The target was a terminase from Oscillospiraceae, possibly just one domain of the protein.

Target sequence: MPKKTKQKILRDEIQQDLLDQLERNGTVGAYYTDMITDYMKLWDTKNRLIADIEARGVTVESVTQAGINIKRNDSVGDLLKTNAQMLKLLDSLGIRPAQTDGGGDVEM

Starting nanobody, numbered sequentially along the chain: QVQLVESGGGLVQPGGSLRLSCAASGFTFSKLIMNWYRQVPGQGLEWVTSILNDGFTFYADSVKGRFTVSRDNPKSTVSLQMNSLKPEDTGVYYCMAFEDSPSGPFHWGQGTQVTVSS

Co-folded model of the target and the binder:
Amino acid sequence: MPKKTKQKILRDEIQQDLLDQLERNGTVGAYYTDMITDYMKLWDTKNRLIADIEARGVTVESVTQAGINIKRNDSVGDLLKTNAQMLKLLDSLGIRPAQTDGGGDVEM
Amino acid sequence: QVQLVESGGGLVQPGGSLRLSCAASGFTFSKLIMNWYRQVPGQGLEWVTSILNDGFTFYADSVKGRFTVSRDNPKSTVSLQMNSLKPEDTGVYYCMAFEDSPSGPFHWGQGTQVTVSS
């Protein structure tokens, strides 16, 4: 059985924090729970992209008939898109990342 | 066009520190992904660190904990603080930039020499 890691603990905490915020906001329904599931899948994707960039850097070498060509690591653009989509999901859930615990954070 | 100019290189003893700077001129600095590469004598180009336009930083294992990259968007600069320098850090350090665009060019500076020797 895999050992629970610091990242797994953080994942569970984030997911629970999002669920707690929905409950405080009175937001109910499978639609919102499904959006949290999507957010957590994007969070998993974000971490895989971060790991790839840490291992390979922001560029990669490509060997061609003309020699060595340097290309962008596609993970850089993908990471930026993933993070942007995660923020859009938070906004759709009515959750604002910079709010205090006691504040209402839904903006319409 | 982006133009990149590195500065701050020099000769330093092992264990010393240097701070490199890269001044960018161009249309929109905040859209640039900023990078440091180095060319060690007798070796190819090695990635050192990157700072994304949203502030994420990445470091090669060989420099993690010793080097710190930062950016100052109002001044259009990226900096590399290099601490606890080792002889293996000797090389020509290049600033490199690109936009998050599938077709944009890579922009390279001319490089600044860093020599770590007793």

All structures and effects described here came from computational prediction and may not reflect real binding.

The first mutant had aspartate in place of Ser101, which was predicted to make it a weaker binder than the starting nanobody, our initial reference. The mutation added a negative charge to the binder's CDR3 loop. Neither version had a reliable placement on the target, so no contact could explain the drop.

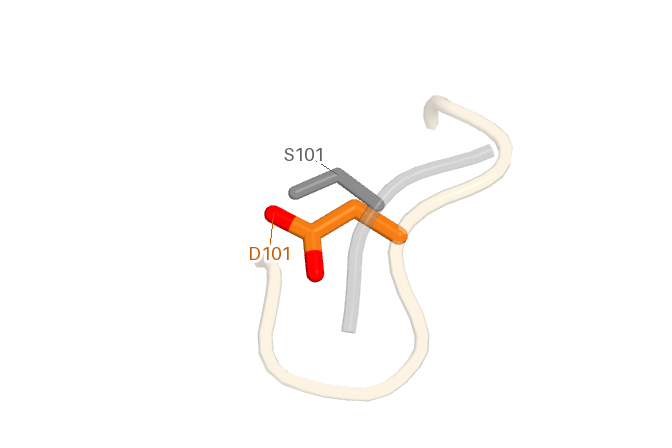
Aspartate in place of Ser101, with the old binder laid onto the new pose, the old side chain gray and the new one orange; target residues, blue in these close-ups, are too distant to appear. The close-ups each come from a single predicted structure, whose polar contacts are dashed; the description keeps to bonds found in a majority of the models.

What glutamine in place of Phe106 did to predicted binding was weaken it. Here an aromatic ring in the binder's CDR3 gave way to a polar amide, and the pose remained uncertain.

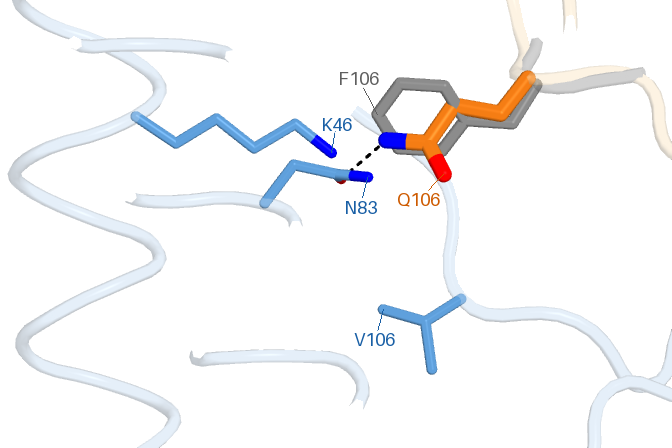
Glutamine in place of Phe106 with the target's Lys46, Asn83 and Val106, the old binder laid onto the new pose.

A mutant carrying tryptophan in place of Phe56 and methionine in place of Phe106 underperformed the reference in modelled binding. It had a larger ring in CDR2 and a flexible hydrophobic chain in CDR3. With no dependable pose, neither mutation could be singled out.

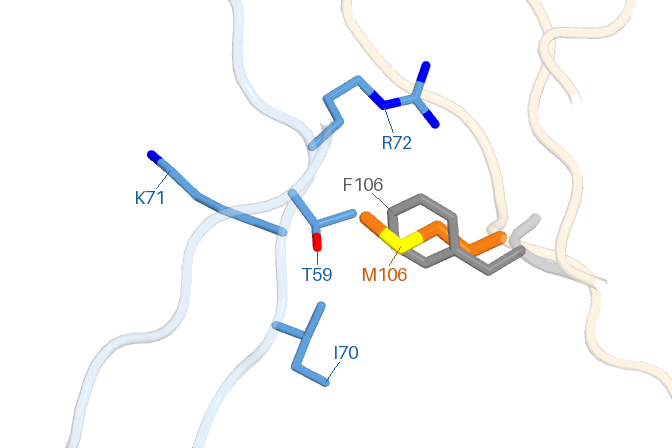
Methionine in place of Phe106, with the target's Thr59, Ile70, Lys71 and Arg72.

With leucine in place of Phe106, predicted binding appeared about unchanged. Leucine kept the position hydrophobic, but the binder still had no clear site on the target, and the starting design remained the reference.

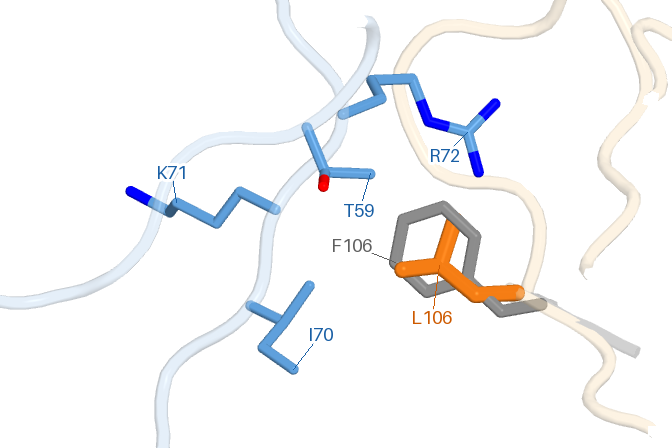
Leucine in place of Phe106, with the target's Thr59, Ile70, Lys71 and Arg72.

The computed effect of arginine in place of Phe106 was negative. This put a long, positively charged side chain where the ring had been, without yielding any trustworthy contacts.

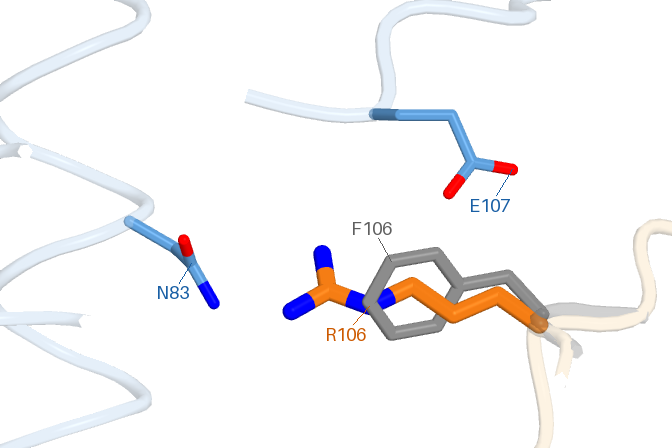
Arginine in place of Phe106 with the target's Asn83 and Glu107, the old binder laid onto the new pose.

When it came to aspartate in place of Pro105, predicted binding suffered. Replacing proline frees the backbone, and this swap also added charge to CDR3, but the placement was too uncertain to show whether either mattered.

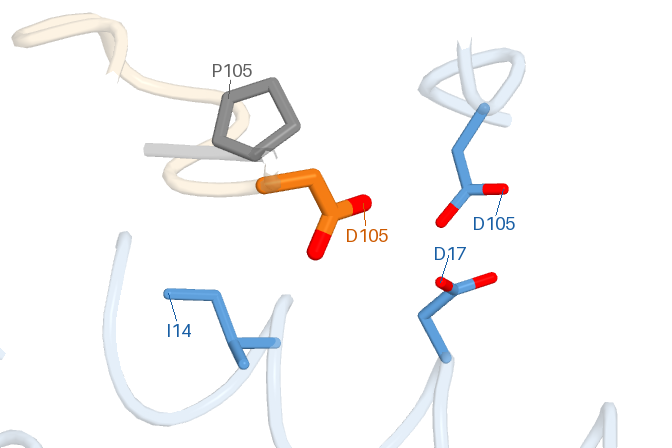
Aspartate in place of Pro105 with the target's Ile14, Asp17 and Asp105, the old binder laid onto the new pose.

Valine in place of Ile33, together with tyrosine in place of Phe58, was expected to make the binder less potent than the reference. Both were conservative mutations, trimming a carbon in CDR1 and adding a hydroxyl in CDR2. The pose stayed unresolved, and their effects could not be separated.

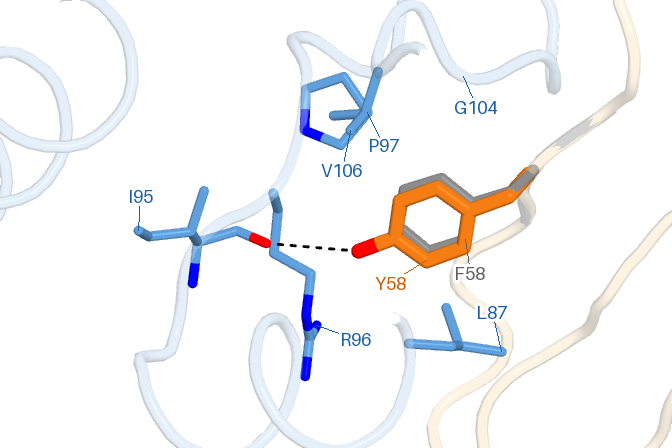
Tyrosine in place of Phe58 with the target's Leu87, Ile95, Arg96, Pro97, Gly104 and Val106, the old binder laid onto the new pose.

Putting lysine in place of Phe106 weakened modelled binding. Like arginine, it brought a positive charge to this CDR3 position and left the binder without a convincing pose.

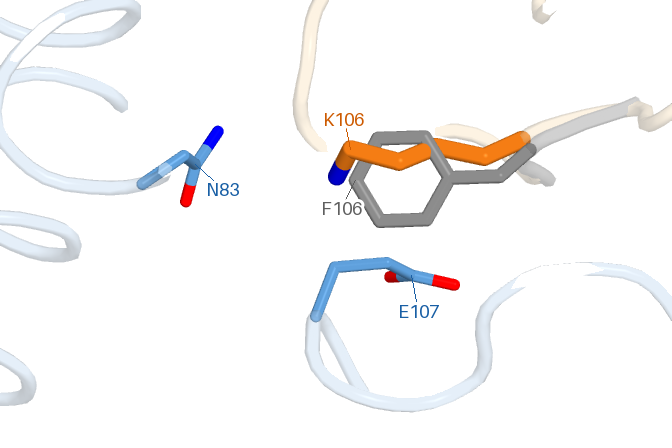
Lysine in place of Phe106 with the target's Asn83 and Glu107, the old binder laid onto the new pose.

The next mutant carried leucine in place of Phe56 and asparagine in place of Phe106, and it roughly matched the reference in predicted binding. Removing both rings made little net difference, though a tie between two poorly placed binders said little about either position. Neither mutation was kept.

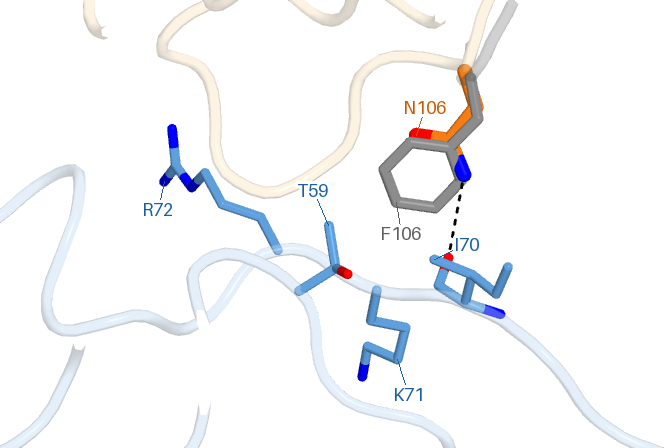
Asparagine in place of Phe106, with the target's Thr59, Ile70, Lys71 and Arg72.

After histidine went in place of Gly104, computed binding seemed reduced. Glycine permits backbone shapes that other residues adopt less easily, so CDR3 may have been constrained, but there were no reliable contacts to support that idea.

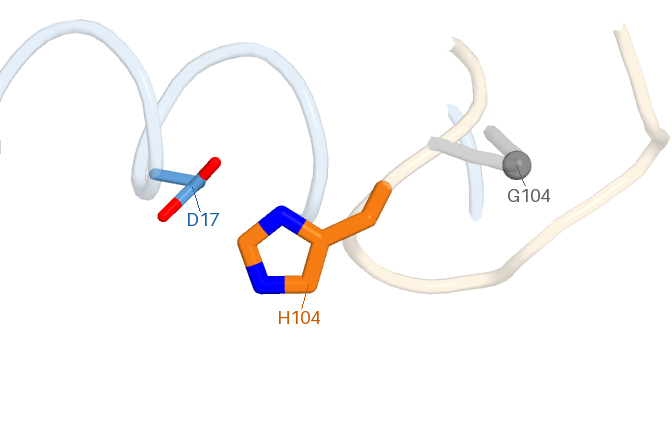
Histidine in place of Gly104 with the target's Asp17, the old binder laid onto the new pose.

The predicted effect of leucine in place of Asn53, combined with methionine in place of Phe56, was strongly positive. The binder now had a credible pose, with both CDR2 residues resting on hydrophobic side chains of the target's helices. Leu53 lay against the target's Leu80, and Met56 against its Ile50.

Burying such nonpolar surfaces away from water plausibly gave the loop an anchor. The mutations arrived together, so the credit belonged to the pair, and this mutant became the reference.

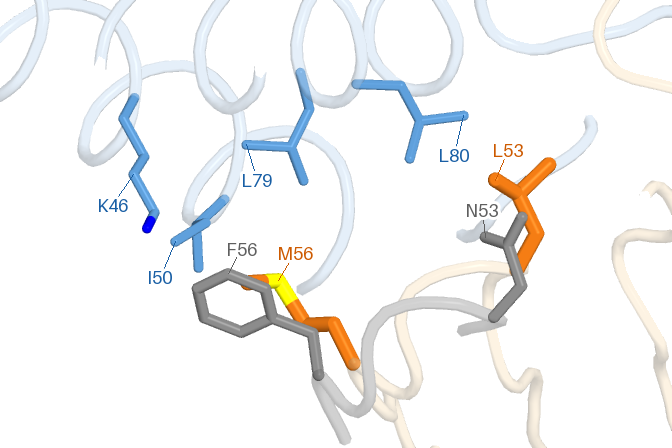
Leucine in place of Asn53 and methionine in place of Phe56, with the target's Lys46, Ile50, Leu79 and Leu80.

As for asparagine in place of Asp54, predicted binding improved. In the binder's CDR2, the aspartate had only grazed the target's Leu80 and Asn83, whereas asparagine settled against Leu80. The two side chains are nearly the same shape, so the likely advantage was that a neutral amide is easier to bury beside a leucine than a charged carboxylate.

Elsewhere, the binder's Phe58 picked up the target's Val58. The binder's Met56 and Phe58 both let go of the target's Ile50, and its Phe106 left the target's Thr59. Despite those losses, this became the new reference.

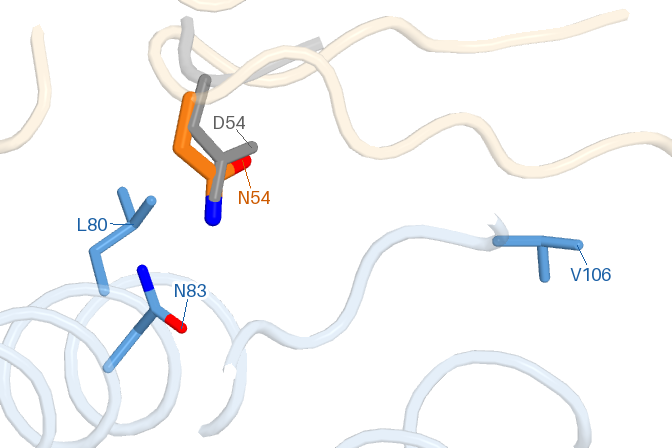
Asparagine in place of Asp54, with the target's Leu80, Asn83 and Val106.

Glutamate in place of Phe106 was predicted to render the binder far less potent than the reference. The ring had been lying across Ile70, Lys71 and Arg72 on a target strand, while glutamate merely brushed Ile70 and Arg72. The pose shifted, and the binder's Glu99 lost its backbone hydrogen bond to the target's Arg72.

An acid might seem a natural partner for lysine and arginine, but their long side chains also offer nonpolar surface. In this pose, covering that surface and the isoleucine apparently counted for more than complementing the charge.

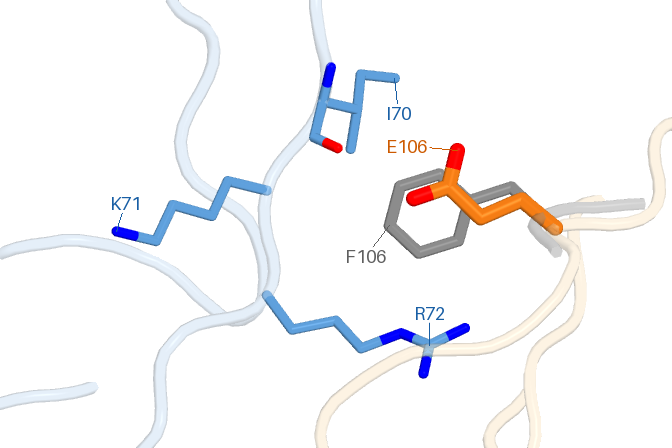
Glutamate in place of Phe106, with the target's Ile70, Lys71 and Arg72.

What tyrosine in place of Phe58 did to modelled binding, this time on its own, was weaken it. Both rings sat against the target's Ile53, Glu54 and Val58. Nearby, the binder's Leu52 lost the target's Leu80 and gained its Val58, while the binder's Met56 regained the target's Ile50. The added hydroxyl may have been awkward to accommodate, but the contacts gave no clear explanation.

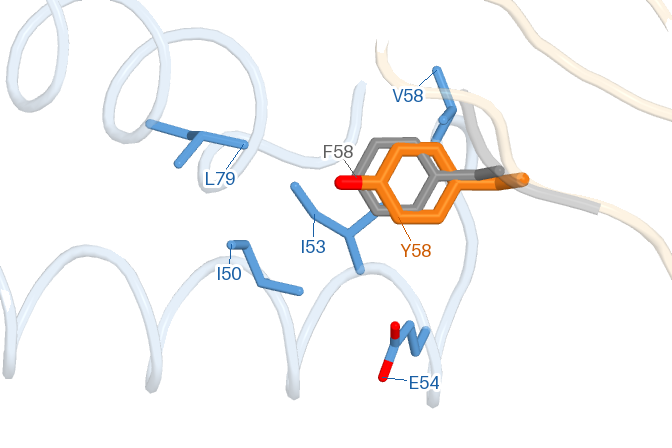
Tyrosine in place of Phe58, with the target's Ile50, Ile53, Glu54, Val58 and Leu79.

A mutant with phenylalanine in place of Leu52 outperformed the reference in predicted binding. The CDR2 leucine had contacted the target's Val76 and Leu80. Phenylalanine kept both and also reached the target's Ile53, suggesting that the larger ring filled this hydrophobic patch more completely.

The binder's framework Trp47 came to rest on the target's Glu54 and Gly57, and its Met56 returned to the target's Ile50. In exchange, the binder's Ser50 and Phe58 left the target's Val58, and its Phe98 left the target's Thr59. This mutant took over as the reference.

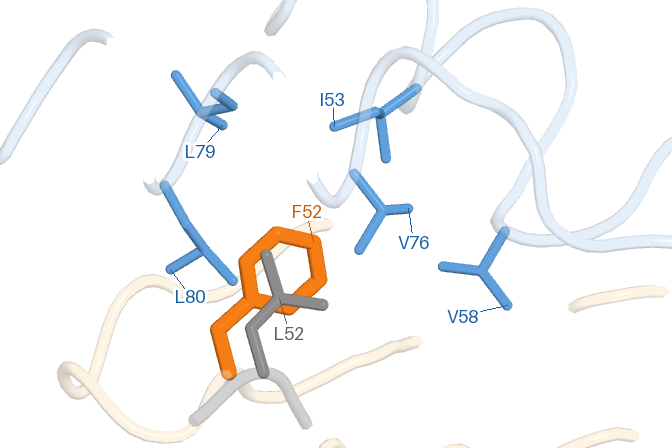
Phenylalanine in place of Leu52, with the target's Ile53, Val58, Val76, Leu79 and Leu80.

With tyrosine in place of Phe98 and leucine in place of Pro102, both in CDR3, computed binding looked reduced. The binder's Phe98 had nestled against the target's Val58, Arg72 and Val76, and tyrosine lost the Val76 contact. Binder position 102 only skimmed the target's Arg72 with either side chain. A hydroxyl among valines could have been unfavorable, as could a looser loop without its proline, and this mutant could not distinguish the two.

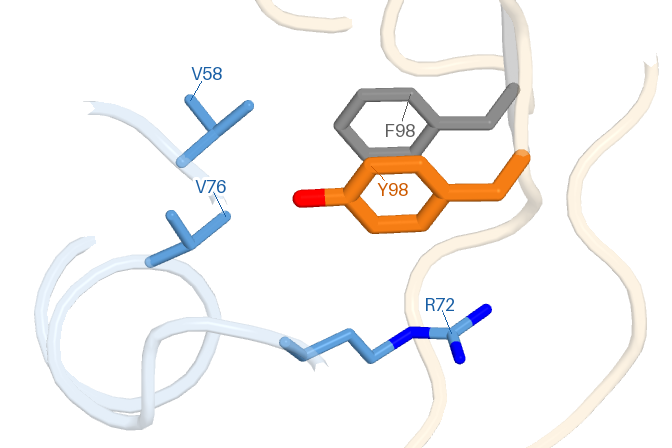
Tyrosine in place of Phe98, with the target's Val58, Arg72 and Val76.

The modelled effect of glutamine in place of Asn35 was strongly negative. The CDR1 asparagine had made only slight contact with the target's Val58. The longer glutamine pressed against it and formed a hydrogen bond to the target's Thr59, and the binder's Ser50, Phe52 and Phe58 also met that valine.

However, the binder's Trp47 came away from the target's Glu54 and Gly57, and its Lys64 lost a salt bridge with Glu54. The local gains seemed to come at the cost of the framework's hold on the target.

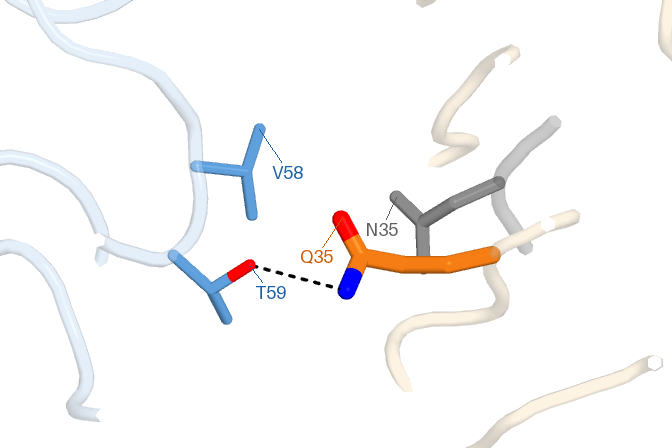
Glutamine in place of Asn35, with the target's Val58 and Thr59.

In the case of leucine in place of Asn35, predicted binding suffered badly. Leucine also made fuller contact with the target's Val58, as did the binder's Ser50 and Phe52, and the binder's Tyr37 reached the target's Ile70. But the binder's Trp47 again lost the target's Glu54 and Gly57, and its Phe58 lost the target's Ile50.

A polar and a nonpolar replacement had now disturbed the same framework contacts. This suggested that extra bulk at position 35 changed how the binder sat against the target's Val58 loop.

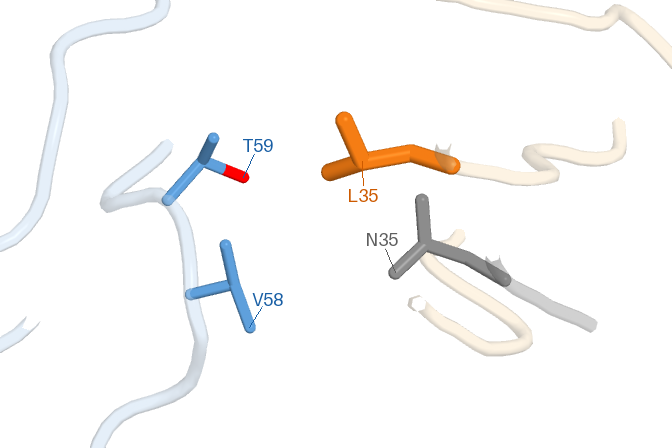
Leucine in place of Asn35, with the target's Val58 and Thr59.

Alanine in place of Phe58, along with proline in place of Phe106, was expected to make the binder far less potent. In the reference, the binder's Phe58 covered the target's Ile50, Ile53, Glu54 and Leu79, while its Phe106 covered the target's Thr59, Ile70, Lys71 and Arg72. Without the two rings, there was no longer a reliable pose. Lost packing in both loops was a likely cause, though neither mutation's share could be isolated.

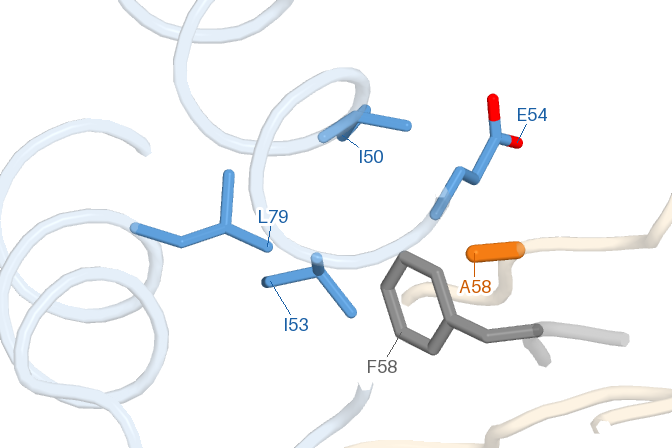
Alanine in place of Phe58, with the target's Ile50, Ile53, Glu54 and Leu79.

The best design overall therefore carried four mutations, all in CDR2: phenylalanine in place of Leu52, leucine in place of Asn53, asparagine in place of Asp54 and methionine in place of Phe56. It was predicted to bind far better than the starting nanobody, with moderate confidence in the interface.

Final sequence: QVQLVESGGGLVQPGGSLRLSCAASGFTFSKLIMNWYRQVPGQGLEWVTSIFLNGMTFYADSVKGRFTVSRDNPKSTVSLQMNSLKPEDTGVYYCMAFEDSPSGPFHWGQGTQVTVSS

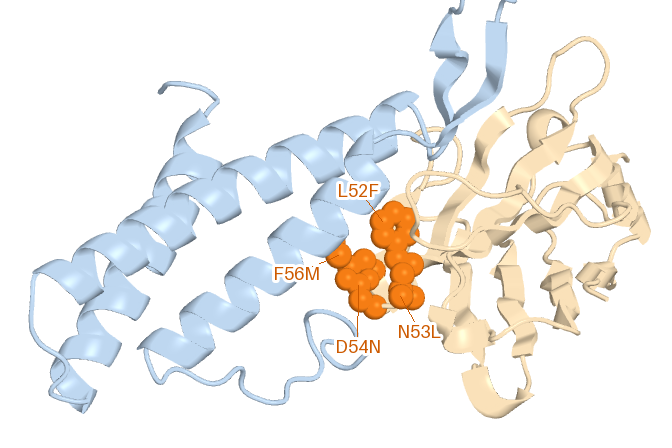
The final complex, with the target pale blue, the binder pale orange and the side chains that differ from the start as orange spheres.

For this target, the predictions favored hydrophobic coverage of the helical patch formed by Ile50, Ile53, Val76, Leu79 and Leu80. The binder supplied it through aromatic rings at 52 and 58, leucine at 53 and methionine at 56, with a neutral asparagine preferred to aspartate at 54.

In CDR3, the favored design kept Phe98 against the target's Val58, Arg72 and Val76, and Phe106 across the target's strand residues. The binder's Glu99, Ser101 and Gly104 made backbone hydrogen bonds to the target's Arg72. The framework contributed too, with Tyr37 hydrogen bonding to the target's Thr59, Trp47 resting on its Glu54 and Gly57, and Lys64 forming a salt bridge with that same glutamate.

The predictions argued against charge at binder position 106, a hydroxyl on the ring at 58, removing both of those rings together, and bulkier replacements for Asn35. They favored filling the hydrophobic patch while leaving the CDR3 and framework contacts intact.